# Mutational analysis of a nanobody against a lamprey variable lymphocyte receptor B cassette

## The target surface and the starting design

The target was a variable lymphocyte receptor B cassette from the sea lamprey, *Petromyzon marinus*, one of the leucine-rich-repeat proteins that serve jawless fish as antigen receptors. The nanobody covered a surface made mostly of neighbouring strands, with some adjoining loops. Aromatic residues are prominent there: target Phe5, Trp31, Tyr58, Tyr80, His104 and His126. Charged residues lie among them, notably target Arg10, Glu14, Asp59, Lys77 and Glu78. A binder therefore meets greasy patches and charges of both signs.

Target sequence: SCSVFYGFQRTNCEAKGLSSVPSEIPDNTQWLNLNSNRMESLPEGVFDRVVPHSLALYDNQLSALPAGVFDRLINLKELYFSNNQLTSLPAGCFDKLTKLMTLHLSSKQLTDLPEGGFDRLVNLQHLGLCCMKLTELPSGAFDKLTRLKQLGLDQN

Starting nanobody sequence: QVQLVESGGGLVQAGGSLRLSCAASGFIGRIETMGWYRQAPGKEREFVAAILRRIRFTYYADSVKGRFTISRDNAKNTVYLQMNSLKPEDTAVYYCAVGDFPSWDEEEGYDYWGQGTQVTVSS

In silico complex, binder last:
Amino acid sequence: SCSVFYGFQRTNCEAKGLSSVPSEIPDNTQWLNLNSNRMESLPEGVFDRVVPHSLALYDNQLSALPAGVFDRLINLKELYFSNNQLTSLPAGCFDKLTKLMTLHLSSKQLTDLPEGGFDRLVNLQHLGLCCMKLTELPSGAFDKLTRLKQLGLDQN
Amino acid sequence: QVQLVESGGGLVQAGGSLRLSCAASGFIGRIETMGWYRQAPGKEREFVAAILRRIRFTYYADSVKGRFTISRDNAKNTVYLQMNSLKPEDTAVYYCAVGDFPSWDEEEGYDYWGQGTQVTVSS
Repeated sequence: SCSVFYGFQRTNCEAKGLSSVPSEIPDNTQWLNLNSNRMESLPEGVFDRVVPHSLALYDNQLSALPAGVFDRLINLKELYFSNNQLTSLPAGCFDKLTKLMTLHLSSKQLTDLPEGGFDRLVNLQHLGLCCMKLTELPSGAFDKLTRLKQLGLDQN
Repeated sequence: QVQLVESGGGLVQAGGSLRLSCAASGFIGRIETMGWYRQAPGKEREFVAAILRRIRFTYYADSVKGRFTISRDNAKNTVYLQMNSLKPEDTAVYYCAVGDFPSWDEEEGYDYWGQGTQVTVSS
């Protein structure tokens, strides 16, 4: 089971062999670490109850994301889901994340980015896209990211 | 017991270079984020740089970008800070910090802190 740090609103589920997001995560979790598990998918509505401001899903086996999976996470500041098996991203999957400051979505199977997919991320400072199989970047993909300090496109 | 041991601080003339290191021992599990903070006399502690384990993504405070380089050796659980083109305003006690969350710029995201090493840059 996951480790819970009561005084810090942190729930650490890293490397627990999980195939799904546990139902036991406390409602007040602000920092949720699901890194290094065996999740292949996320159920629709999985983040309806727990709405952290930092969410980590590195090193899973996610092949797709449900439409609107992040829509309730309106206060999310950090989203990490690099090193999965995503081949595409749902249209508008980041559109509600207007407070997001850090996004890492590097994935070796991801060949395309949705048009306008980052346009609503006006507070984004760090974007990690390295090591993907991108065939091309959408025109103007980063034009709205006026606060961007760091863009990781290394050797795509 | 987790221990963080900083080294490499000292006195250097402006324009010079120093390399800090911080070795973490006794940590159970993997260290996700390793970072450096600094505190000058009479000032609040401030973020300097951080590096994530899995994607090796690096983050820098604006005041050090282009002059400082962070790196890590995951086999040794050691983080390094190469500081070039040092200025008197870089004078501070430098602290390393580590955590098991990938959050990099909030002090609450770091579980353990070193005792600090003094860097003094003379003009």

Residues are numbered sequentially along each chain, not by an antibody scheme. All structures here were computed, and every stated effect on binding comes from a computed score of the interface, not from an experiment.

In the starting model, the second and third complementarity-determining regions (CDR2 and CDR3) made most of the contacts. CDR2 residues Leu52, Ile55 and Phe57 lay on target Tyr80, His104 and their surroundings, while CDR3 ran from target Arg10 to His126. Each step below was made on the parent, meaning the best-ranked design up to that point.

## Step 1: R30S, E32K, P102D and G109E

These four mutations, two in CDR1 and two in CDR3, were made together on the starting design. The combination ranked worse, so the starting design remained the parent. Before the change, Pro102 packed against target Ala56, Tyr58 and Tyr80, and its backbone hydrogen-bonded to Tyr80. Glu32 packed on target Tyr58 but sat near Glu14, a like charge. Arg30 and Gly109 made only marginal contacts. The variant gave no reliable model of the bound state, so its new contacts cannot be read. Placing a charged Asp where Pro102 had met a largely nonpolar patch may have contributed, but the four effects cannot be separated.

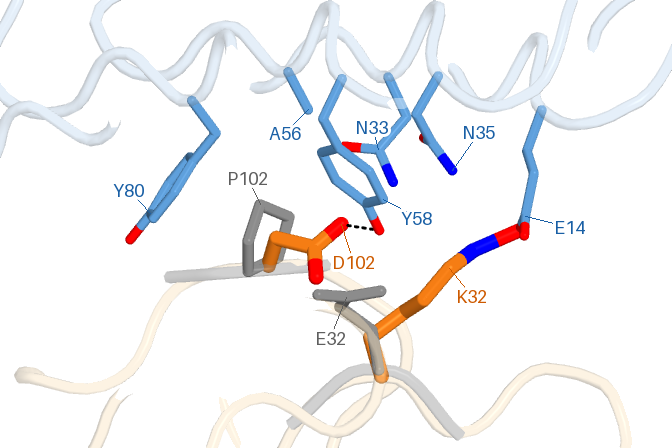
Close-up of P102D and E32K, with target residues Glu14, Asn33, Asn35, Ala56, Tyr58 and Tyr80; the old side chains are gray, the new ones orange and the target's residues blue. In every panel, a dashed line is a polar contact in that particular model; the text counts only contacts that most of the models share.

## Step 2: D111T

This single mutation near the end of CDR3 left the predicted ranking about where it was, and the parent was unchanged. Asp111 had formed a salt bridge with target Arg10. Thr111 carries no charge, yet it kept a hydrogen bond to the same arginine. Elsewhere, binder Arg30 gained a salt bridge with target Glu14, and binder Arg56 a hydrogen bond to target Gln155. These gains may have offset the lost charge pairing.

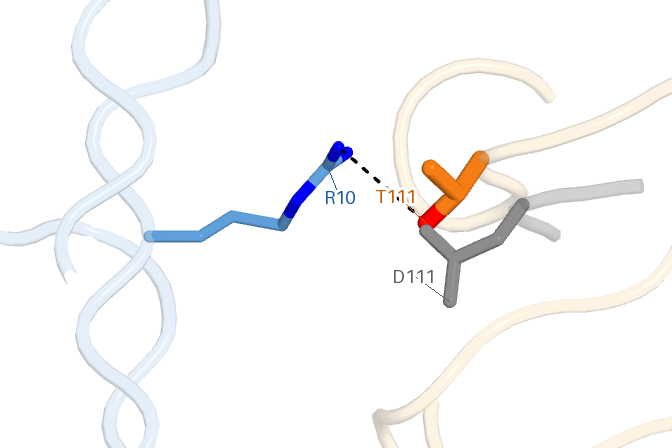
Close-up of D111T beside target Arg10.

## Step 3: D100N

Asp100, at the start of the CDR3 contact region, was replaced by its uncharged counterpart. The variant ranked level with the parent, which again stayed in place. The aspartate had made a salt bridge with target Arg10 and a hydrogen bond to target Asn12; both disappeared. The backbone hydrogen bond from position 100 to target Asn33 remained. The side chain's polar contacts thus appeared to add little to the predicted interface.

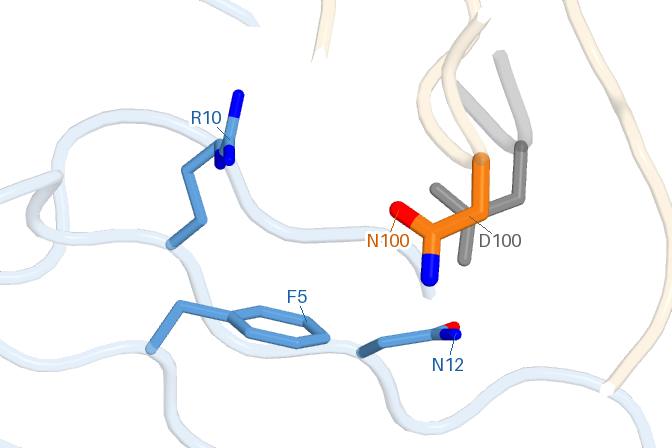
Close-up of D100N, with target residues Phe5, Arg10 and Asn12.

## Step 4: D105I

In the middle of CDR3, an acidic residue was exchanged for a branched hydrophobic one. The variant ranked far better and became the new parent. Asp105 had faced target Glu78, which carries the same negative charge. Ile105 instead packed against target Lys77, Glu78 and Met101. Removing the repulsion while adding nonpolar contact probably explains much of the gain. Other contacts shifted too: Arg30 gained a salt bridge with target Glu14, Ile55 reached Tyr80 and Phe57 reached His126, while Glu32 no longer packed on Tyr58.

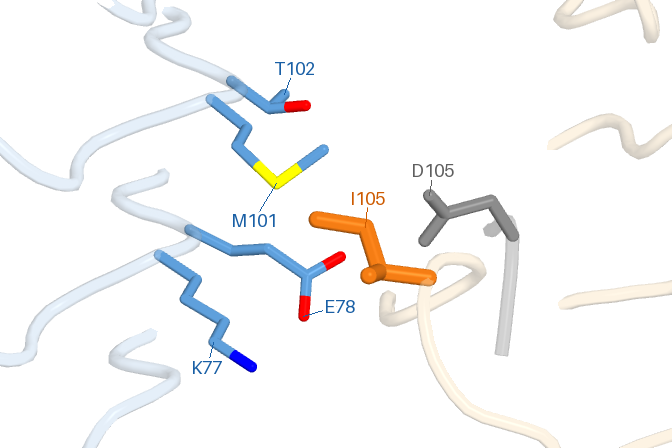
Close-up of D105I, with target residues Lys77, Glu78, Met101 and Thr102.

## Step 5: S103Y

Ser103, also in CDR3, was replaced by a much larger aromatic residue. The modelled interface deteriorated greatly, and the parent carrying Ile105 was retained. The serine had hydrogen-bonded to target Trp31 and Glu78. Tyr103 packed on Trp31, Ser54 and Glu78, but CDR2 lost ground: Ile55 no longer packed on target Tyr80, nor Phe57 on His126 and Leu127. A plausible reading is that, in this parent, the bulk of the tyrosine was accommodated at the expense of CDR2.

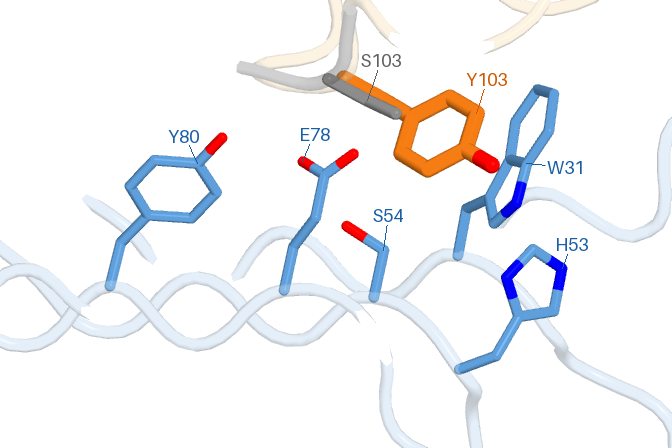
Close-up of S103Y, with target residues Trp31, His53, Ser54, Glu78 and Tyr80.

## Step 6: L52T

This CDR2 mutation exchanged a hydrophobic side chain for a smaller, polar one. It is expected to hurt binding, and the parent was not replaced. Leu52 had packed on target Tyr80, whereas Thr52 made no lasting contact with the target. Ile55 also lost its packing on Tyr80, although binder Phe101 gained contact with target Arg10. The loss of nonpolar contact around Tyr80 is the likely cause.

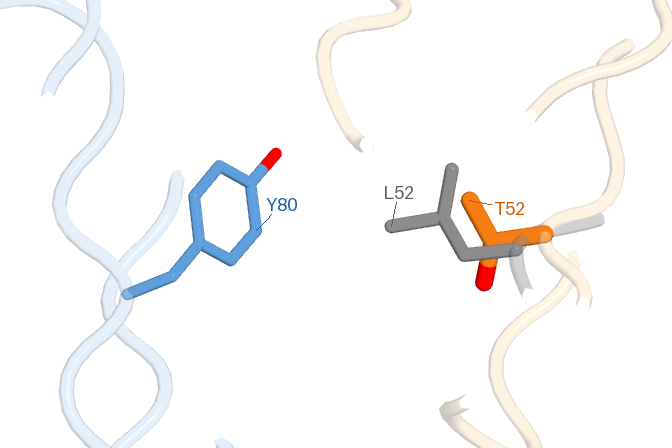
Close-up of L52T beside target Tyr80.

## Step 7: G109I

Gly109, in the later part of CDR3, was given a hydrophobic side chain. The variant came out ahead in the prediction and became the parent. The glycine had contributed a backbone hydrogen bond to target Arg10. Ile109 kept that bond and added packing on Arg10 and Trp31. Around it, Tyr59 gained contact with target Thr102 and Phe101 with Arg10, while Asp100 lost its hydrogen bond to Asn12. The added nonpolar surface beside Trp31 probably favored the variant.

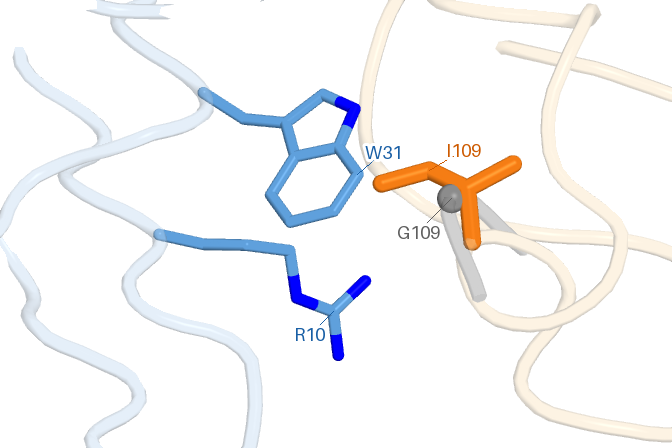
Close-up of G109I, with target residues Arg10 and Trp31.

## Step 8: R30K, E32H, D100L and S103Y

Two CDR1 and two CDR3 mutations were combined, including the serine-to-tyrosine change already tried alone on an earlier parent. Together they ranked better, and the quadruple variant was carried forward as the parent. Lys30 formed a salt bridge with target Glu14, and His32 a hydrogen bond to the same residue, where Glu32 had presented a like charge. Leu100 gave up the salt bridge with Arg10 and made no lasting contact of its own. Tyr103 now packed on target Trp31, Ser54, Leu55, Ala56, Glu78 and Tyr80, and its side chain hydrogen-bonded to the backbone of Leu32, Ser54 and Ala56.

There were costs: Arg54 lost its contacts with Glu14 and Ser36, and Phe101 exchanged Trp31 for Phe5. The wider contacts of Tyr103 and the better charge match near Glu14 may both have helped, but this step cannot divide the credit among the four mutations.

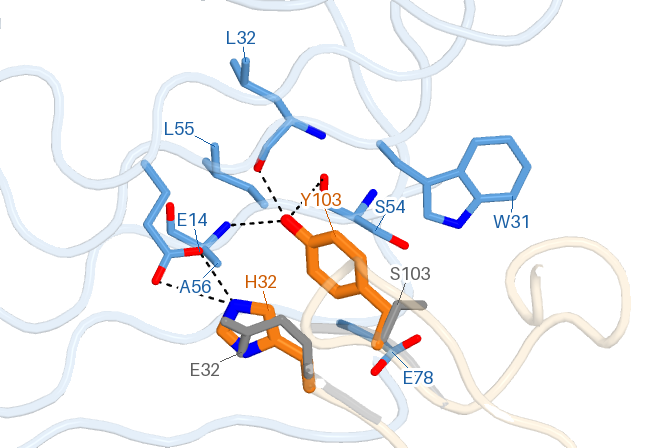
Close-up of S103Y and E32H, with target residues Glu14, Trp31, Leu32, Ser54, Leu55, Ala56 and Glu78.

## Step 9: I105Y

The isoleucine introduced at step 4 was replaced by a larger aromatic residue. The variant fell far behind in the prediction, leaving the parent as it was. Tyr105 still packed on target Lys77, Glu78 and Met101 and kept the backbone hydrogen bond to Glu78. Trp104 even gained a hydrogen bond to target Thr102, while Glu106 lost its packing on Trp31. These modest changes do not account for so large a drop.

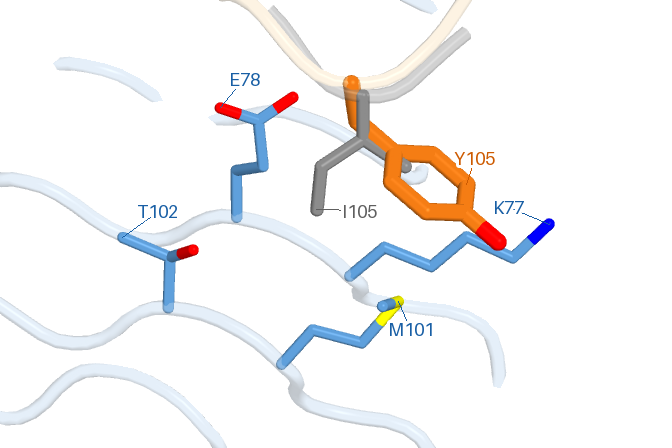
Close-up of I105Y, with target residues Lys77, Glu78, Met101 and Thr102.

## Step 10: Y103S, W104Y, I105E and I109D

Four CDR3 positions were changed at once. The combination ranked far worse, and the parent was kept. In the parent, Tyr103 and Ile105 covered the surface around target Glu78, Trp104 packed on His126, and Ile109 packed on Arg10 and Trp31. No dependable bound model emerged for the variant. Losing three large or hydrophobic contacts and placing a glutamate near target Glu78 would be expected to hurt, though the individual shares are unknown.

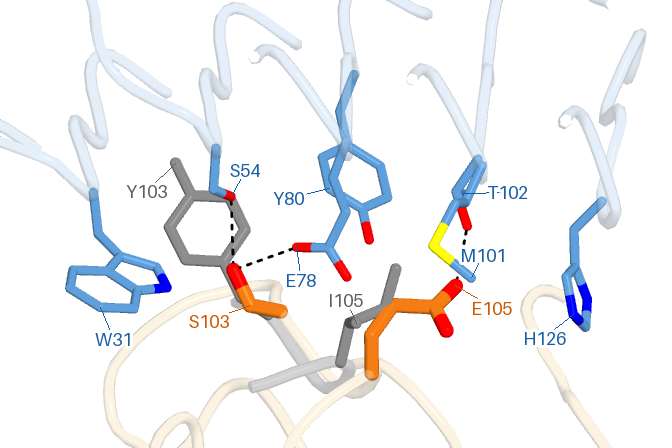
Close-up of Y103S and I105E, with target residues Trp31, Ser54, Glu78, Tyr80, Met101, Thr102 and His126.

## Step 11: Y103N

Here position 103 was tested alone, with a smaller polar side chain in place of tyrosine. The prediction was far worse, and the parent stood. Asn103 kept only packing on target Ser54 and Glu78 and a hydrogen bond to Ser54. Contacts with Trp31, Leu55, Ala56 and Tyr80 were lost. Phe101, Trp104 and Glu106 each gained a contact nearby, evidently without compensating. The smaller side chain probably could not replace the broad contact made by the aromatic one.

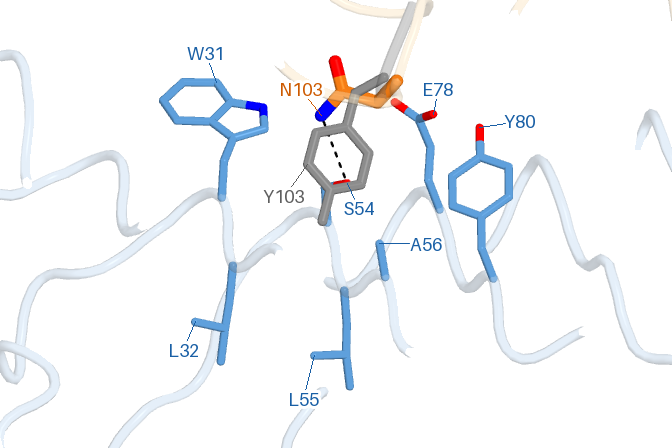
Close-up of Y103N, with target residues Trp31, Leu32, Ser54, Leu55, Ala56, Glu78 and Tyr80.

## Step 12: K30R, Y103S, I105D and I109D

This set joined one CDR1 mutation to three in CDR3. It ranked far worse than the parent, which was retained. Lys30 had paired with target Glu14, a role that arginine's positive charge could in principle also fill. The CDR3 changes removed the tyrosine and both isoleucines, and returned an aspartate to the neighbourhood of target Glu78. The variant's bound state could not be modelled reliably. Loss of hydrophobic contact is a reasonable suspicion, but no single mutation can be blamed.

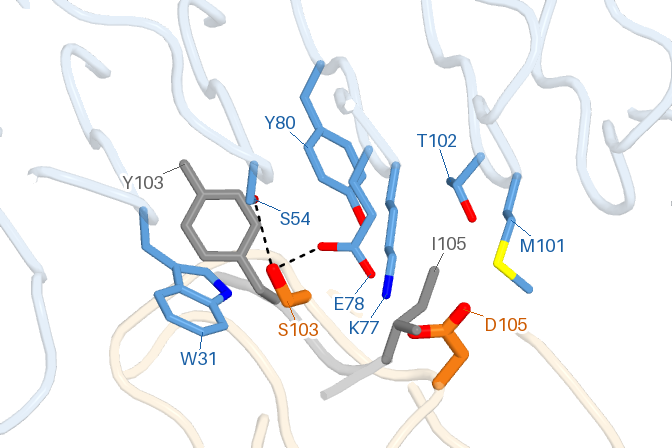
Close-up of Y103S and I105D, with target residues Trp31, Ser54, Lys77, Glu78, Tyr80, Met101 and Thr102.

## Step 13: I55N

In CDR2, a hydrophobic residue was replaced by a polar amide. The modelled interface deteriorated sharply, and the parent was unchanged. Ile55 had packed on target Tyr80 and His104. Its replacement left no trustworthy pose from which to read new contacts. Asparagine is poorly suited to nonpolar packing against these two rings, which may explain the drop.

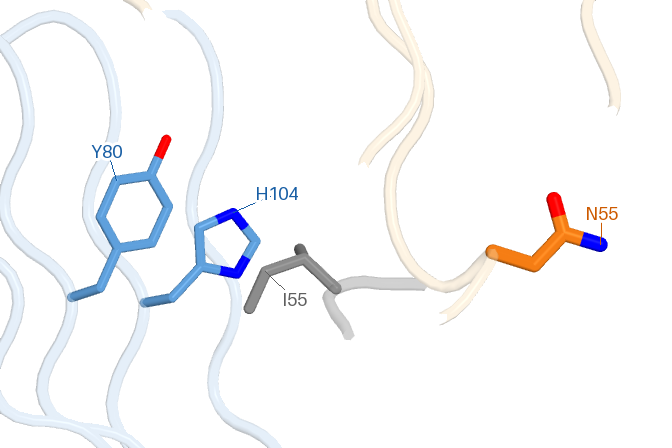
Close-up of I55N, laid onto the parent's pose, with target residues Tyr80 and His104.

## Step 14: F101H

Phe101 in CDR3 was exchanged for another ring, smaller and more polar. The variant ranked far worse, so the parent remained. The phenylalanine had packed on target Phe5, Arg10, Thr11, Asn12 and Asn33. With His101, the model of the complex was too uncertain to interpret. The greater polarity of histidine may have disfavored this packing.

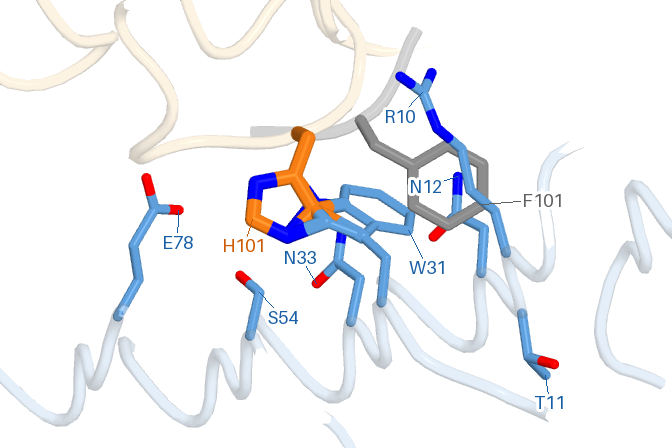
Close-up of F101H, with target residues Arg10, Thr11, Asn12, Trp31, Asn33, Ser54 and Glu78.

## Step 15: F101T

The same position was then given a small, polar, non-aromatic side chain. This too came out far behind, and the parent was not displaced. Of the five target residues touched by Phe101, Thr101 still packed on only Phe5. The lost contact area is the likely reason.

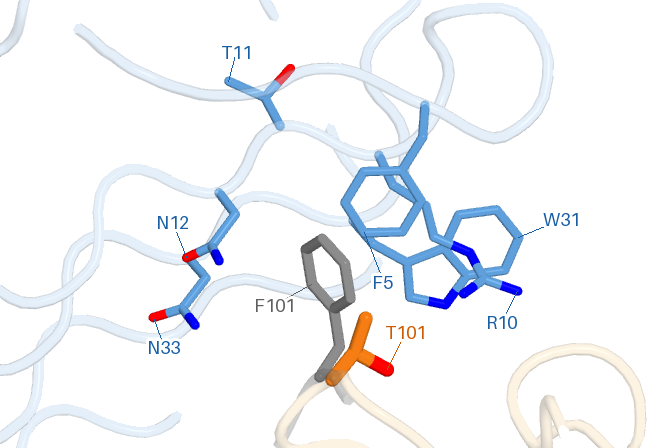
Close-up of F101T, with target residues Phe5, Arg10, Thr11, Asn12, Trp31 and Asn33.

## The best-ranked design

The best design overall was the one produced at step 8. It differs from the starting nanobody by R30K, E32H, D100L, S103Y, D105I and G109I, and it ranked far better than the start, with a confidently modelled interface.

Final nanobody sequence: QVQLVESGGGLVQAGGSLRLSCAASGFIGKIHTMGWYRQAPGKEREFVAAILRRIRFTYYADSVKGRFTISRDNAKNTVYLQMNSLKPEDTAVYYCAVGLFPYWIEEEIYDYWGQGTQVTVSS

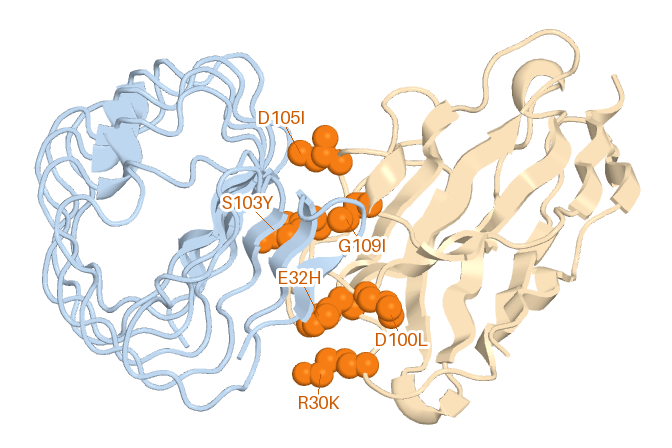
The whole final complex, with the target in pale blue, the binder in pale orange and the side chains that differ from the start as orange spheres.

## What this target wants from a binder

The predictions favor a hydrophobic core shared by CDR2 and CDR3. Around target Tyr80 and His104, positions 52 and 55 need nonpolar side chains; Thr52 and Asn55 both ranked lower. Position 101 needs the large, nonpolar phenylalanine, since neither histidine nor threonine could stand in for it.

Position 105, beside target Lys77, Glu78 and Met101, favors isoleucine. Aspartate was far inferior in the direct comparison, and acidic residues also appeared in two failed combinations. Tyrosine fared badly as well, for reasons the contacts do not show, so hydrophobicity alone is not enough. At position 109, isoleucine improved on glycine by packing near Trp31; acidic residues there occurred only in combinations that ranked worse.

Position 103 depends on context. Tyrosine hurt in an earlier parent but belonged to the successful combination at step 8, after which changing it to asparagine was strongly unfavorable. It is best judged together with its neighbours.

Near target Glu14, a positive charge at position 30 and a hydrogen-bonding histidine at 32 look suitable, though neither was isolated. Around target Arg10, the acidic side chains at 100 and 111 seemed dispensable when tested singly in the starting design. The changes to avoid are polar replacements in the hydrophobic core and negative charge facing Glu78.